Client: The site on phosphoribosyl-AMP cyclohydrolase from Lacticaseibacillus paracasei mixes greasy methionines with charged side chains and a small polar loop. How does an antibody Fv cover the nonpolar parts while satisfying the polar ones?

The target is: MITLDWEKANGLITTVVQDATTKQVLMVAYMNQESLAKTMATGETWFWSRSRKTLWHKGATSGNIQMVKTIAVDCDADTLLVTVDPAGPACHTGHISCFYRHYPEGKDLT

The starting design is: VH: QVQLQESGPGLVKPSQTLSLTCSFSGFSLSEPFSTDGWIRQPSGKGLEWLAHISWNDATAYNPSLKSRLTISKDTSKNQVSLKITSVTAADTAVYFCAHSENGWRFFNYWGQGTLVTVSS VL: DIQMTQSTSSLSASVGDRVTITCRASQSIDFYLNWYQQKPGKAVKLLIYYARNLQSGVPSRFSGSGSGTDYTLTISSLQQEDFATYFCQQGYNYTPTFGQGTKLEIK

Modelled complex:
């Protein structure tokens, strides 16, 4: 049984979401204990929205649900890698991944 | 290849306990987010979910039947079992086992079903 | 319990027809609507999960749509092997429930 370092994470574990098939990084978000518990219970990604200060069930409004395949913990136990089968685009812009622009020019990637 | 095979008694007398077993191949019952369950269908009628059990031993039961149902798994045999106590003619149905790779919301794979008849 | 209603119990259609089967939930189920195909003597087959997502190995002539309480399964050009009974199922809560089924028969 692995224990996450919630104290070092200040109650919010950084979560990297990756497509289980293509291995593309889709988005980065945050989980508190409650959203991680809901993720484990449903097999779908739940996050904590820092801006809205509430639980966030990814895809509940849009239907773009992310079905969890695996969860890996980084060496410091303060970050998760969650692999998913996505039911649609991860980004509200309609892009498969939220990481679609070059820094600093903002030109679209692939 | 995921395969499911139901095994049951065929004929059961009223008031007895019905015992069913599902043998799985092509995956482990311990895989994260896997869920395995039972659905039945009386002749000429619709599908009725009975129970399921998840990789982490969480169970859920159809509320209308809960007092009569027990679901269990044996991970070493890769088997899931269902018991239904105090059976009546209303329990006559084809019984299906089913497997979900993605929690409990839908079932990706089903067995062919096994007929159980409750008759005096 | 969430009741799932398929108002049509039987449909007759010909090969090549476009067929639509409907399903209504007694409350909103947030896209957690699944479709299954059942043929006599065969294992039940998942077709569509979460309203619109095609299960692996299912032909592209099958599609799903809907939200809230109202959902549809569409077969764009009916094939001989598609004559079967179709069930909707809600996966919104921990007690899955099924519609009564719609039998699709040869006209």
């Amino acid at each position: 049984m692995i224990t996450l370092d919630w104290e070092k994470a200040n109650g919010l574990i950084t979560t990297v979401v990756q497509d289980a098939t293509t291995k593309q990084v889709l988005m980065v978000a945050y989980m508190n204990q409650e959203s991680l518990a809901k993720t484990m219970a449903t097999g779908e990604t739940w996050f904590w929205s820092r801006s809205r200060k509430t639980l966030w069930h990814k895809g509940a409004t849009s239907g773009n649900i992310q079905m969890v395949k695996t969860i890996a913990v980084d060496c410091d136990a303060d970050t998760l890698l969650v692999t998913v089968d996505p039911a649609g685009p991860a980004c509200h812009t309609g892009h498969i991944s939220c990481f679609y622009r070059h820094y600093p020019e903002g030109k679209d990637l692939t | 290849q995921v395969q499911l095979q139901e095994s049951g008694p065929g004929l059961v007398k009223p008031s007895q306990t019905l015992s069913l077993t599902c043998s799985f191949s092509g995956f482990s019952l311990s895989e994260p987010f896997s869920t395995d369950g039972w659905i039945r269908q009386p002749s000429g009628k619709g599908l009725e979910w009975l129970a399921h059990i998840s990789w982490n031993d969480a169970t859920a039961y159809n509320p209308s039947l809960k007092s009569r149902l027990t679901i269990s798994k044996d991970t070493s045999k890769n088997q899931v079992s269902l018991k239904i106590t105090s059976v009546t003619a209303a329990d006559t149905a084809v019984y299906f086992c089913a497997h979900s790779e993605n929690g409990w919301r839908f079932f990706n794979y089903w067995g062919q079903g096994t007929l159980v008849t409750v008759s005096s | 319990d969430i009741q799932m209603t398929q108002s049509t119990s039987s449909l007759s259609a010909s090969v090549g027809d476009r067929v639509t089967i409907t399903c209504r939930a007694s409350q909103s189920i947030d896209f957690y609507l699944n479709w299954y195909q059942q043929k006599p003597g065969k294992a039940v087959k998942l077709l569509i999960y979460y309203a619109r997502n095609l299960q692996s190995g299912v032909p592209s002539r099958f599609s799903g749509s809907g939200s809230g309480t109202d959902y549809t399964l569409t077969i764009s050009s009916l094939q001989q092997e598609d004559f079967a009974t179709y069930f909707c199922q809600q996966g919104y809560n921990y007690t899955p429930t099924f519609g009564q089924g719609t039998k699709l028969e040869i006209k």

Consultant: Every structure and outcome here is computed, and none is measured. Numbering is sequential along each chain, and binder residues are marked heavy or light. Initially, heavy Phe33 rests against target Met40, Gly43 and Val68, while heavy Arg105, light Tyr32 and light Tyr50 engage target Glu44. Each step mutates the reference, the best design so far.

Client: Compare the start with a variant taking heavy asparagine 102 to glutamate, light tyrosine 49 to lysine and light asparagine 53 to isoleucine. Which is predicted to bind more tightly?

Consultant: The start, by far. Heavy Asn102 and light Tyr49 flank target Met67, and light Asn53 meets target Ala87, but the variant has no reliable placement. Charges beside methionine may be unwelcome, though no mutation is isolated.

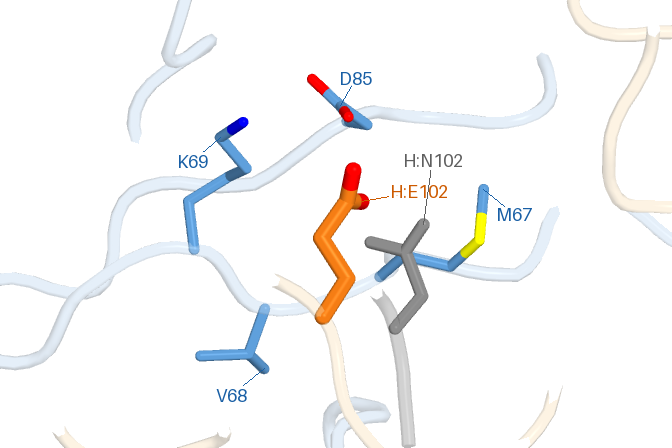
Heavy asparagine 102 to glutamate, old side chain gray and new orange, with target Met67, Val68, Lys69 and Asp85 in blue. Dashes in these pictures mark polar contacts in a single prediction; the text counts only contacts that most of the models share.

Client: Is predicted affinity lost or gained with heavy tryptophan 55 to phenylalanine, light tyrosine 50 to arginine and light arginine 52 to asparagine?

Consultant: The prediction is a large loss, with an uncertain pose. In the reference, light Tyr50 hydrogen-bonds to target Glu44 while covering Ile65 and Met67, a double role suited to a hydroxyl-bearing ring. Light Arg52 bonds to target Asn64 and the Ser62 backbone. Both probably matter more than heavy Trp55, which only grazes target Met40.

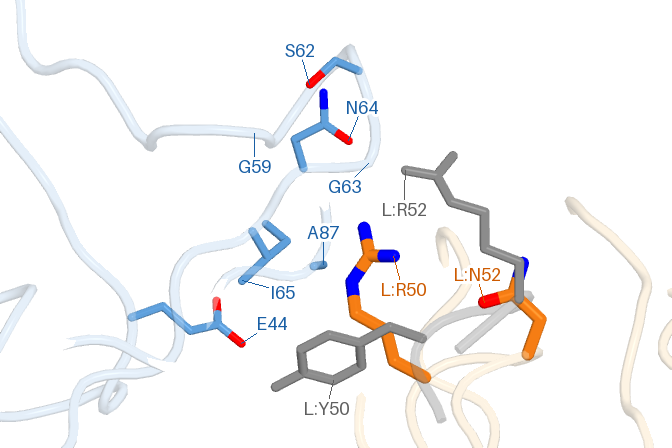
Light tyrosine 50 to arginine and arginine 52 to asparagine, with target Glu44, Ser62, Asn64 and Ile65.

Client: Explain briefly how heavy glutamate 31 to threonine, light asparagine 93 to aspartate and light tyrosine 94 to threonine change modelled binding.

Consultant: They boost predicted binding, and this becomes the reference. Light Tyr94 brushes target Ala41 beforehand, and none of the new residues touches the target consistently, so contacts don't explain the gain.

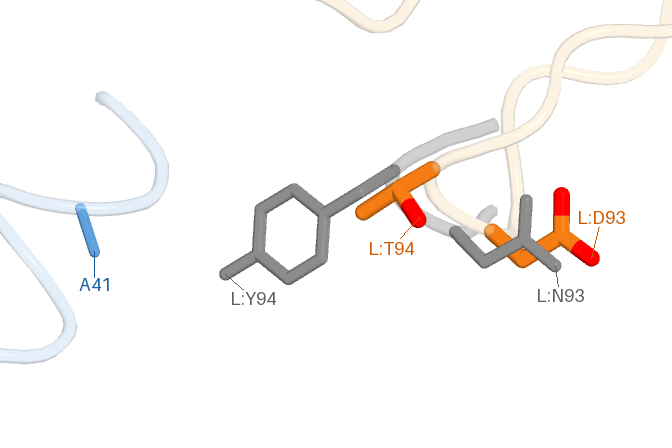
Light tyrosine 94 to threonine and asparagine 93 to aspartate, with target Ala41.

Client: On the light chain, do tyrosine 49 to methionine, arginine 52 to lysine and asparagine 53 to phenylalanine reduce expected affinity?

Consultant: Yes, predicted affinity decreases. Light Lys52 keeps the backbone bond to target Ser62 but loses Asn64, perhaps because it lacks arginine's branched head. Light Phe53 reaches target Met67, but light Met49 hardly does and heavy Phe106 lets go. New heavy-chain contacts, including a salt bridge to target Lys69, apparently don't compensate.

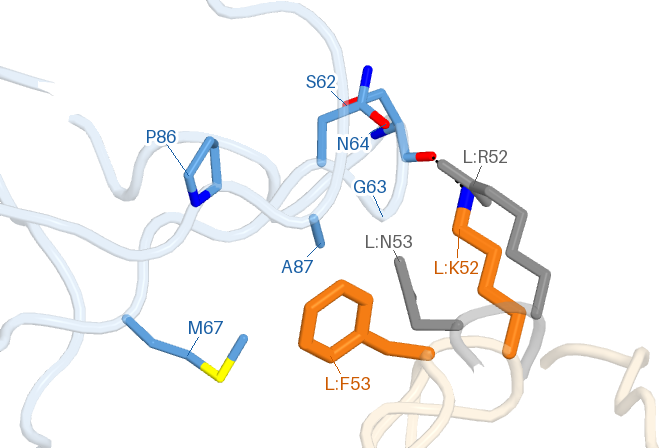
Light arginine 52 to lysine and asparagine 53 to phenylalanine, with target Ser62, Asn64, Met67 and Ala87.

Client: Is less predicted affinity retained with heavy phenylalanine 33 to valine plus, on the light chain, phenylalanine 31 to glutamine, tyrosine 32 to histidine and arginine 52 to threonine?

Consultant: Yes, far less is predicted, and no dependable pose emerges. This step replaces the rings lying against target Met40, Gly63 and Ile65, along with hydrogen-bond partners of Glu44, Ser62 and Asn64. The blame can't be divided.

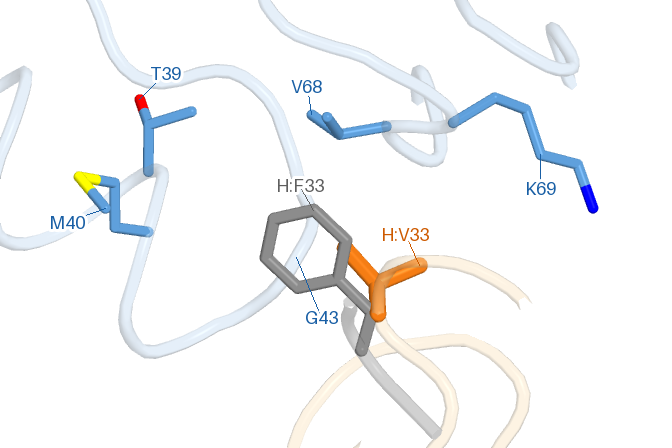
Heavy phenylalanine 33 to valine, with target Met40, Gly43 and Val68.

Client: Do heavy threonine 31 to glutamate and light threonine 94 to tyrosine improve modelled recognition?

Consultant: No, predicted recognition worsens. Neither position holds a lasting contact before or after, so the cause is unclear. Since light Asp93 remains, at least one threonine seems to contribute to the earlier gain.

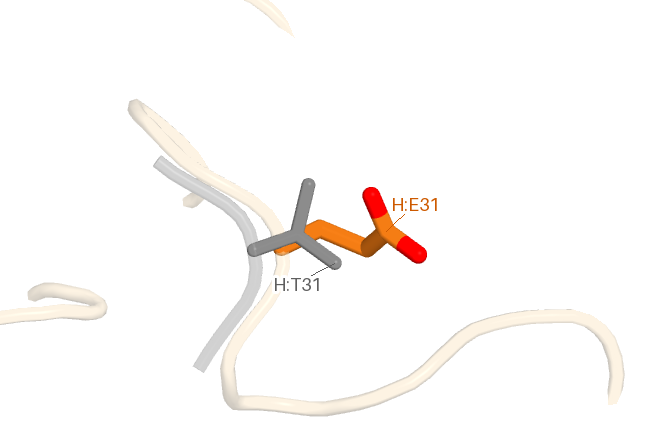
Heavy threonine 31 to glutamate, with no target residue near enough to draw.

Client: Which is expected to bind more tightly, the reference or a heavy-chain variant with glutamate 101 to glycine, asparagine 102 to alanine and tryptophan 104 to glycine?

Consultant: Neither; they look equivalent in prediction, so the reference stays. Heavy Glu101 only skims target Lys69, as heavy Trp104 does target Ala41 and Thr42, which may make them dispensable. Heavy Ala102 eases off target Met67. Light Tyr32 loses its bond to target Glu44, while light Asn53 gains one to the target's Ala87 backbone.

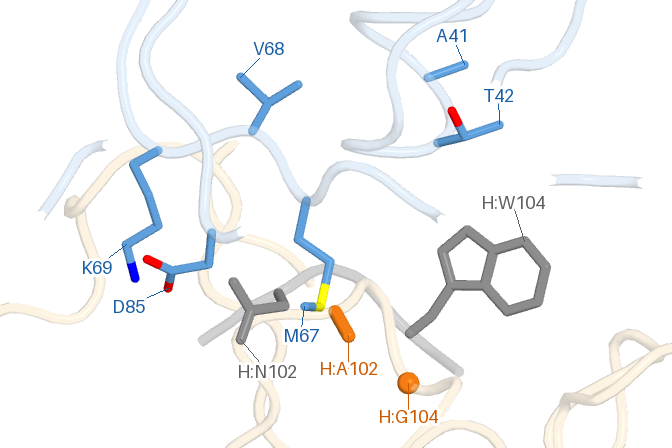
Heavy asparagine 102 to alanine and tryptophan 104 to glycine, with target Ala41, Thr42 and Met67.

Client: Is computed affinity lost or gained with heavy asparagine 102 to tryptophan, heavy arginine 105 to asparagine, light phenylalanine 31 to tyrosine and light arginine 52 to glutamine?

Consultant: Computed affinity falls sharply, and the placement is unreliable. Neutral asparagine cannot reproduce heavy Arg105's salt bridge to target Glu44, tryptophan may crowd target Met67, and both light mutations alter partners of target Ser62. Any of these could contribute.

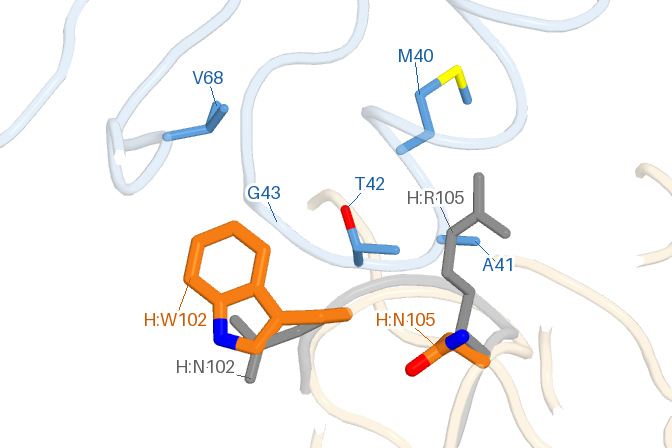
Heavy asparagine 102 to tryptophan and arginine 105 to asparagine, the old binder overlaid on the new pose, with target Met40 to Gly43 and Val68.

Client: How is modelled binding changed by heavy threonine 31 to glutamate, heavy asparagine 102 to proline, light aspartate 93 to asparagine and light threonine 94 to tyrosine?

Consultant: Predicted binding stays about level, and the reference stands. Heavy Pro102 extends contact from target Met67 to Lys69 and Asp85. Heavy Trp55 and light Tyr94 gain bonds to the target backbone, while target Glu44 loses both tyrosine bonds. This is simply the starting design plus proline, so proline appears to offset the reversions.

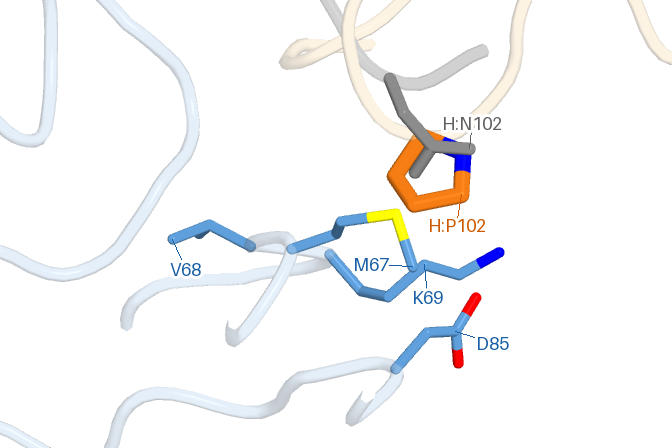
Heavy asparagine 102 to proline, with target Met67, Lys69 and Asp85.

Client: Do heavy phenylalanine 33 to tryptophan and light tyrosine 32 to asparagine reduce predicted affinity?

Consultant: Yes, it is predicted to decrease. Heavy Trp33 keeps the old contacts, adds target Lys69 and Ile71, and bonds to the Met40 backbone. Light Asn32, however, gives up target Glu44 and Ile65. Losing tyrosine's reach plausibly outweighs the larger ring's gains, though neither mutation appears alone.

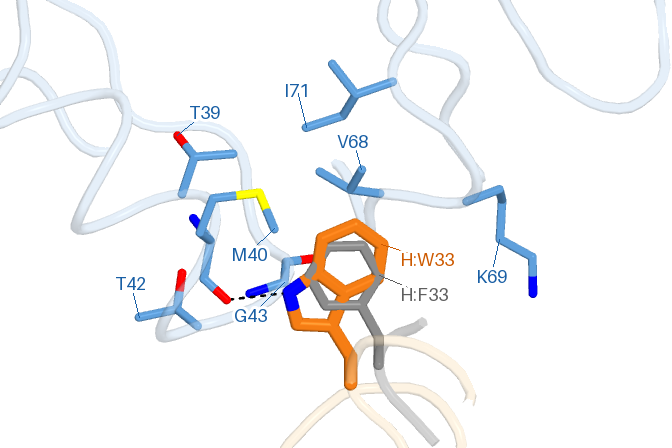
Heavy phenylalanine 33 to tryptophan, with target Met40, Val68, Lys69 and Ile71.

Client: Does a variant with heavy phenylalanine 33 to glycine and light aspartate 30 to glycine retain less expected affinity?

Consultant: Yes, far less is expected, with no trustworthy pose. Glycine has no side chain to lay against target Met40, Gly43 and Val68. Light Asp30 merely grazes target Ala60, so the missing ring is the likelier cause.

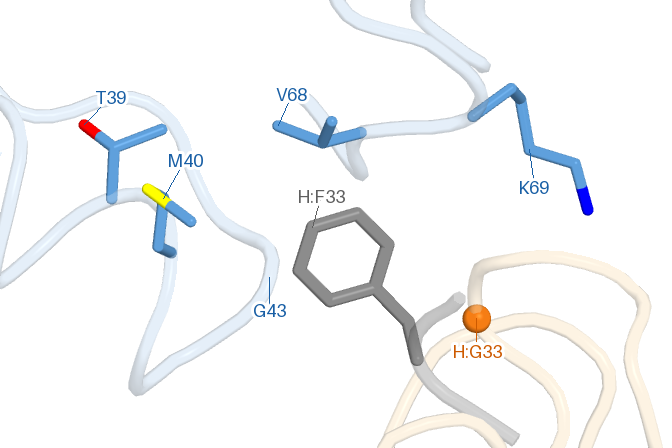
Heavy phenylalanine 33 to glycine, with target Met40, Gly43 and Val68.

Client: Do heavy asparagine 102 to glycine and light aspartate 30 to glycine confer better modelled recognition?

Consultant: Yes, predicted recognition improves, making this the reference. Heavy Gly102 loosens on target Met67, light Gly30 leaves target Ala60, and heavy Arg105 lies less closely against target Glu44, while heavy Trp104 settles onto target Thr42. That hardly explains the gain, but tolerance of light Gly30 further implicates the lost phenylalanine in the previous step.

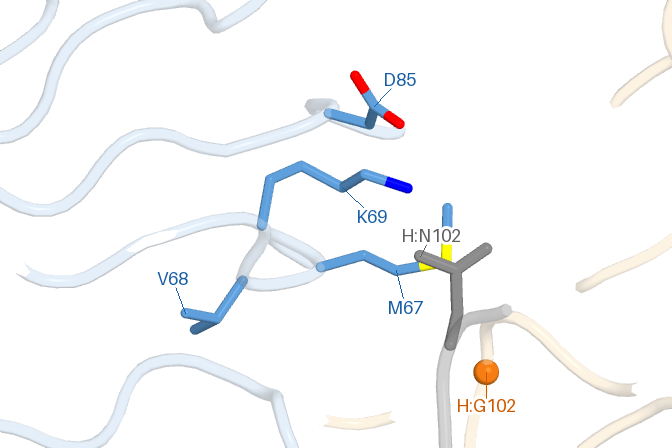
Heavy asparagine 102 to glycine, with target Met67, Val68, Lys69 and Asp85.

Client: Compare the reference with a heavy-chain variant taking proline 32 to leucine, serine 54 to arginine, alanine 58 to valine and glycine 102 to serine. Which is modelled as tighter?

Consultant: The variant is predicted to be slightly tighter and becomes the reference. Heavy Arg54 makes a new hydrogen bond to the target's Ala41 backbone, and heavy Ser102 restores packing against target Met67. Heavy Leu32 now brushes target Met40, Lys69 and Thr70, while heavy Val58 stays clear. No single mutation can be credited.

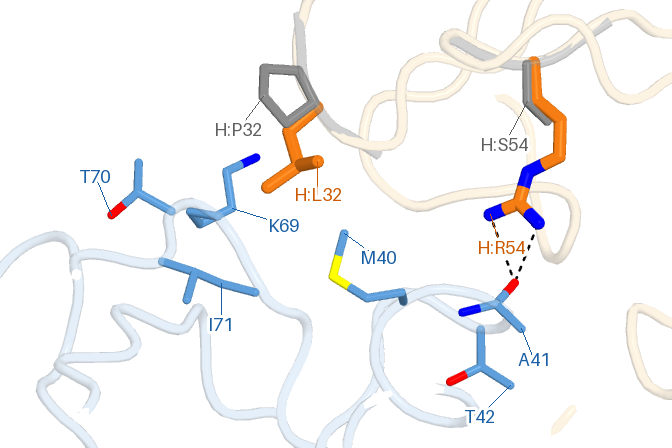
Heavy proline 32 to leucine and serine 54 to arginine, with target Met40, Ala41, Lys69 and Thr70.

Client: Is predicted affinity lost or gained with heavy arginine 54 to serine and heavy glutamate 101 to glycine?

Consultant: Neither is predicted, so the reference is kept. Heavy Ser54 drops the backbone bond to target Ala41, but heavy Trp104 picks one up, and heavy position 101 remains marginal at target Lys69. The arginine's bond therefore looks replaceable.

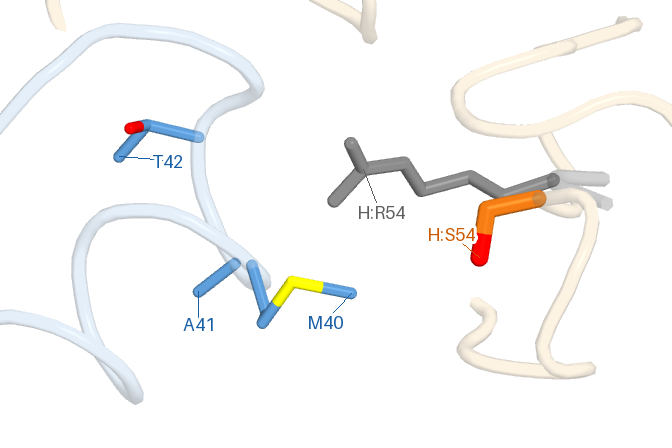
Heavy arginine 54 to serine, with target Met40, Ala41 and Thr42.

Client: Explain how heavy phenylalanine 106 to valine and light phenylalanine 31 to glutamate change expected binding.

Consultant: They severely erode predicted binding and leave the pose in doubt. Heavy Phe106 lies against target Met67, which valine may be too short to reach. Light Phe31 covers target Ser62 and Gly63, where a flat ring probably fits better than a water-seeking carboxylate. The two effects aren't separated.

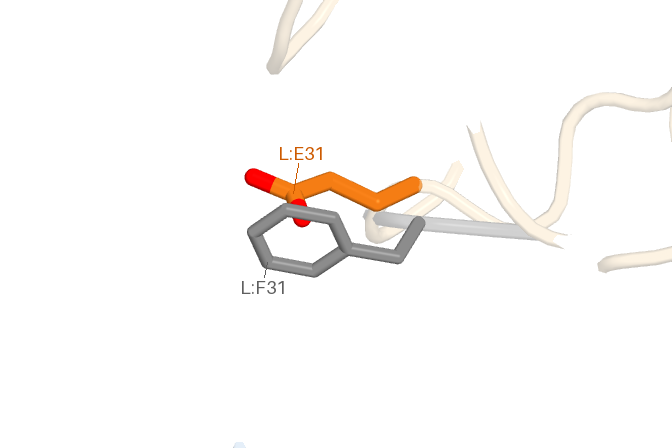
Light phenylalanine 31 to glutamate, the old binder overlaid on the new pose, with no target residue near enough to draw.

Client: Which design is best overall?

Consultant: The current reference, predicted to bind far better than the start. It carries forward heavy Thr31, Leu32, Arg54, Val58 and Ser102, and light Gly30, Asp93 and Thr94.

Its sequence is: VH: QVQLQESGPGLVKPSQTLSLTCSFSGFSLSTLFSTDGWIRQPSGKGLEWLAHIRWNDVTAYNPSLKSRLTISKDTSKNQVSLKITSVTAADTAVYFCAHSESGWRFFNYWGQGTLVTVSS VL: DIQMTQSTSSLSASVGDRVTITCRASQSIGFYLNWYQQKPGKAVKLLIYYARNLQSGVPSRFSGSGSGTDYTLTISSLQQEDFATYFCQQGYDTTPTFGQGTKLEIK

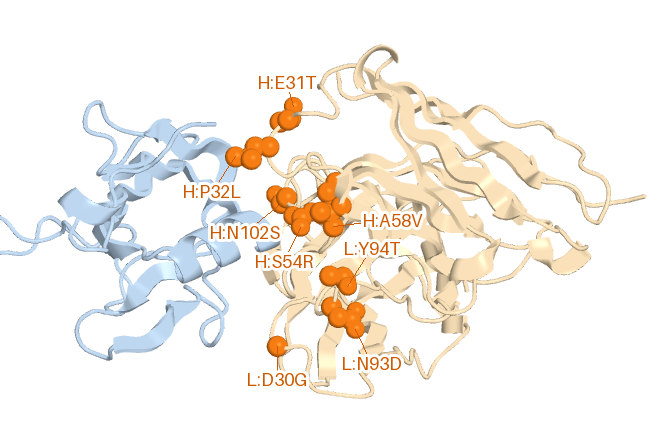
The final complex, target pale blue and binder pale orange, with side chains that differ from the start as orange spheres.

Client: What does this target want from a binder?

Consultant: The predictions favor an aromatic core: heavy Phe33 against target Met40 and Val68, heavy Phe106 and light Tyr49 around target Met67, and light Phe31 over target Ser62 and Gly63. They favor hydrogen-bond donors alongside it, with heavy Arg105, light Tyr32 and light Tyr50 at target Glu44, and light Arg52 spanning target Ser62 and Asn64.

The predicted gains come from outside that core, and heavy position 102 accepts compact, uncharged residues. Because mutations come in groups, the cautions are inferences: avoid shrinking the core rings, replacing heavy Arg105 or light Arg52, and putting charge or extra bulk beside target Met67.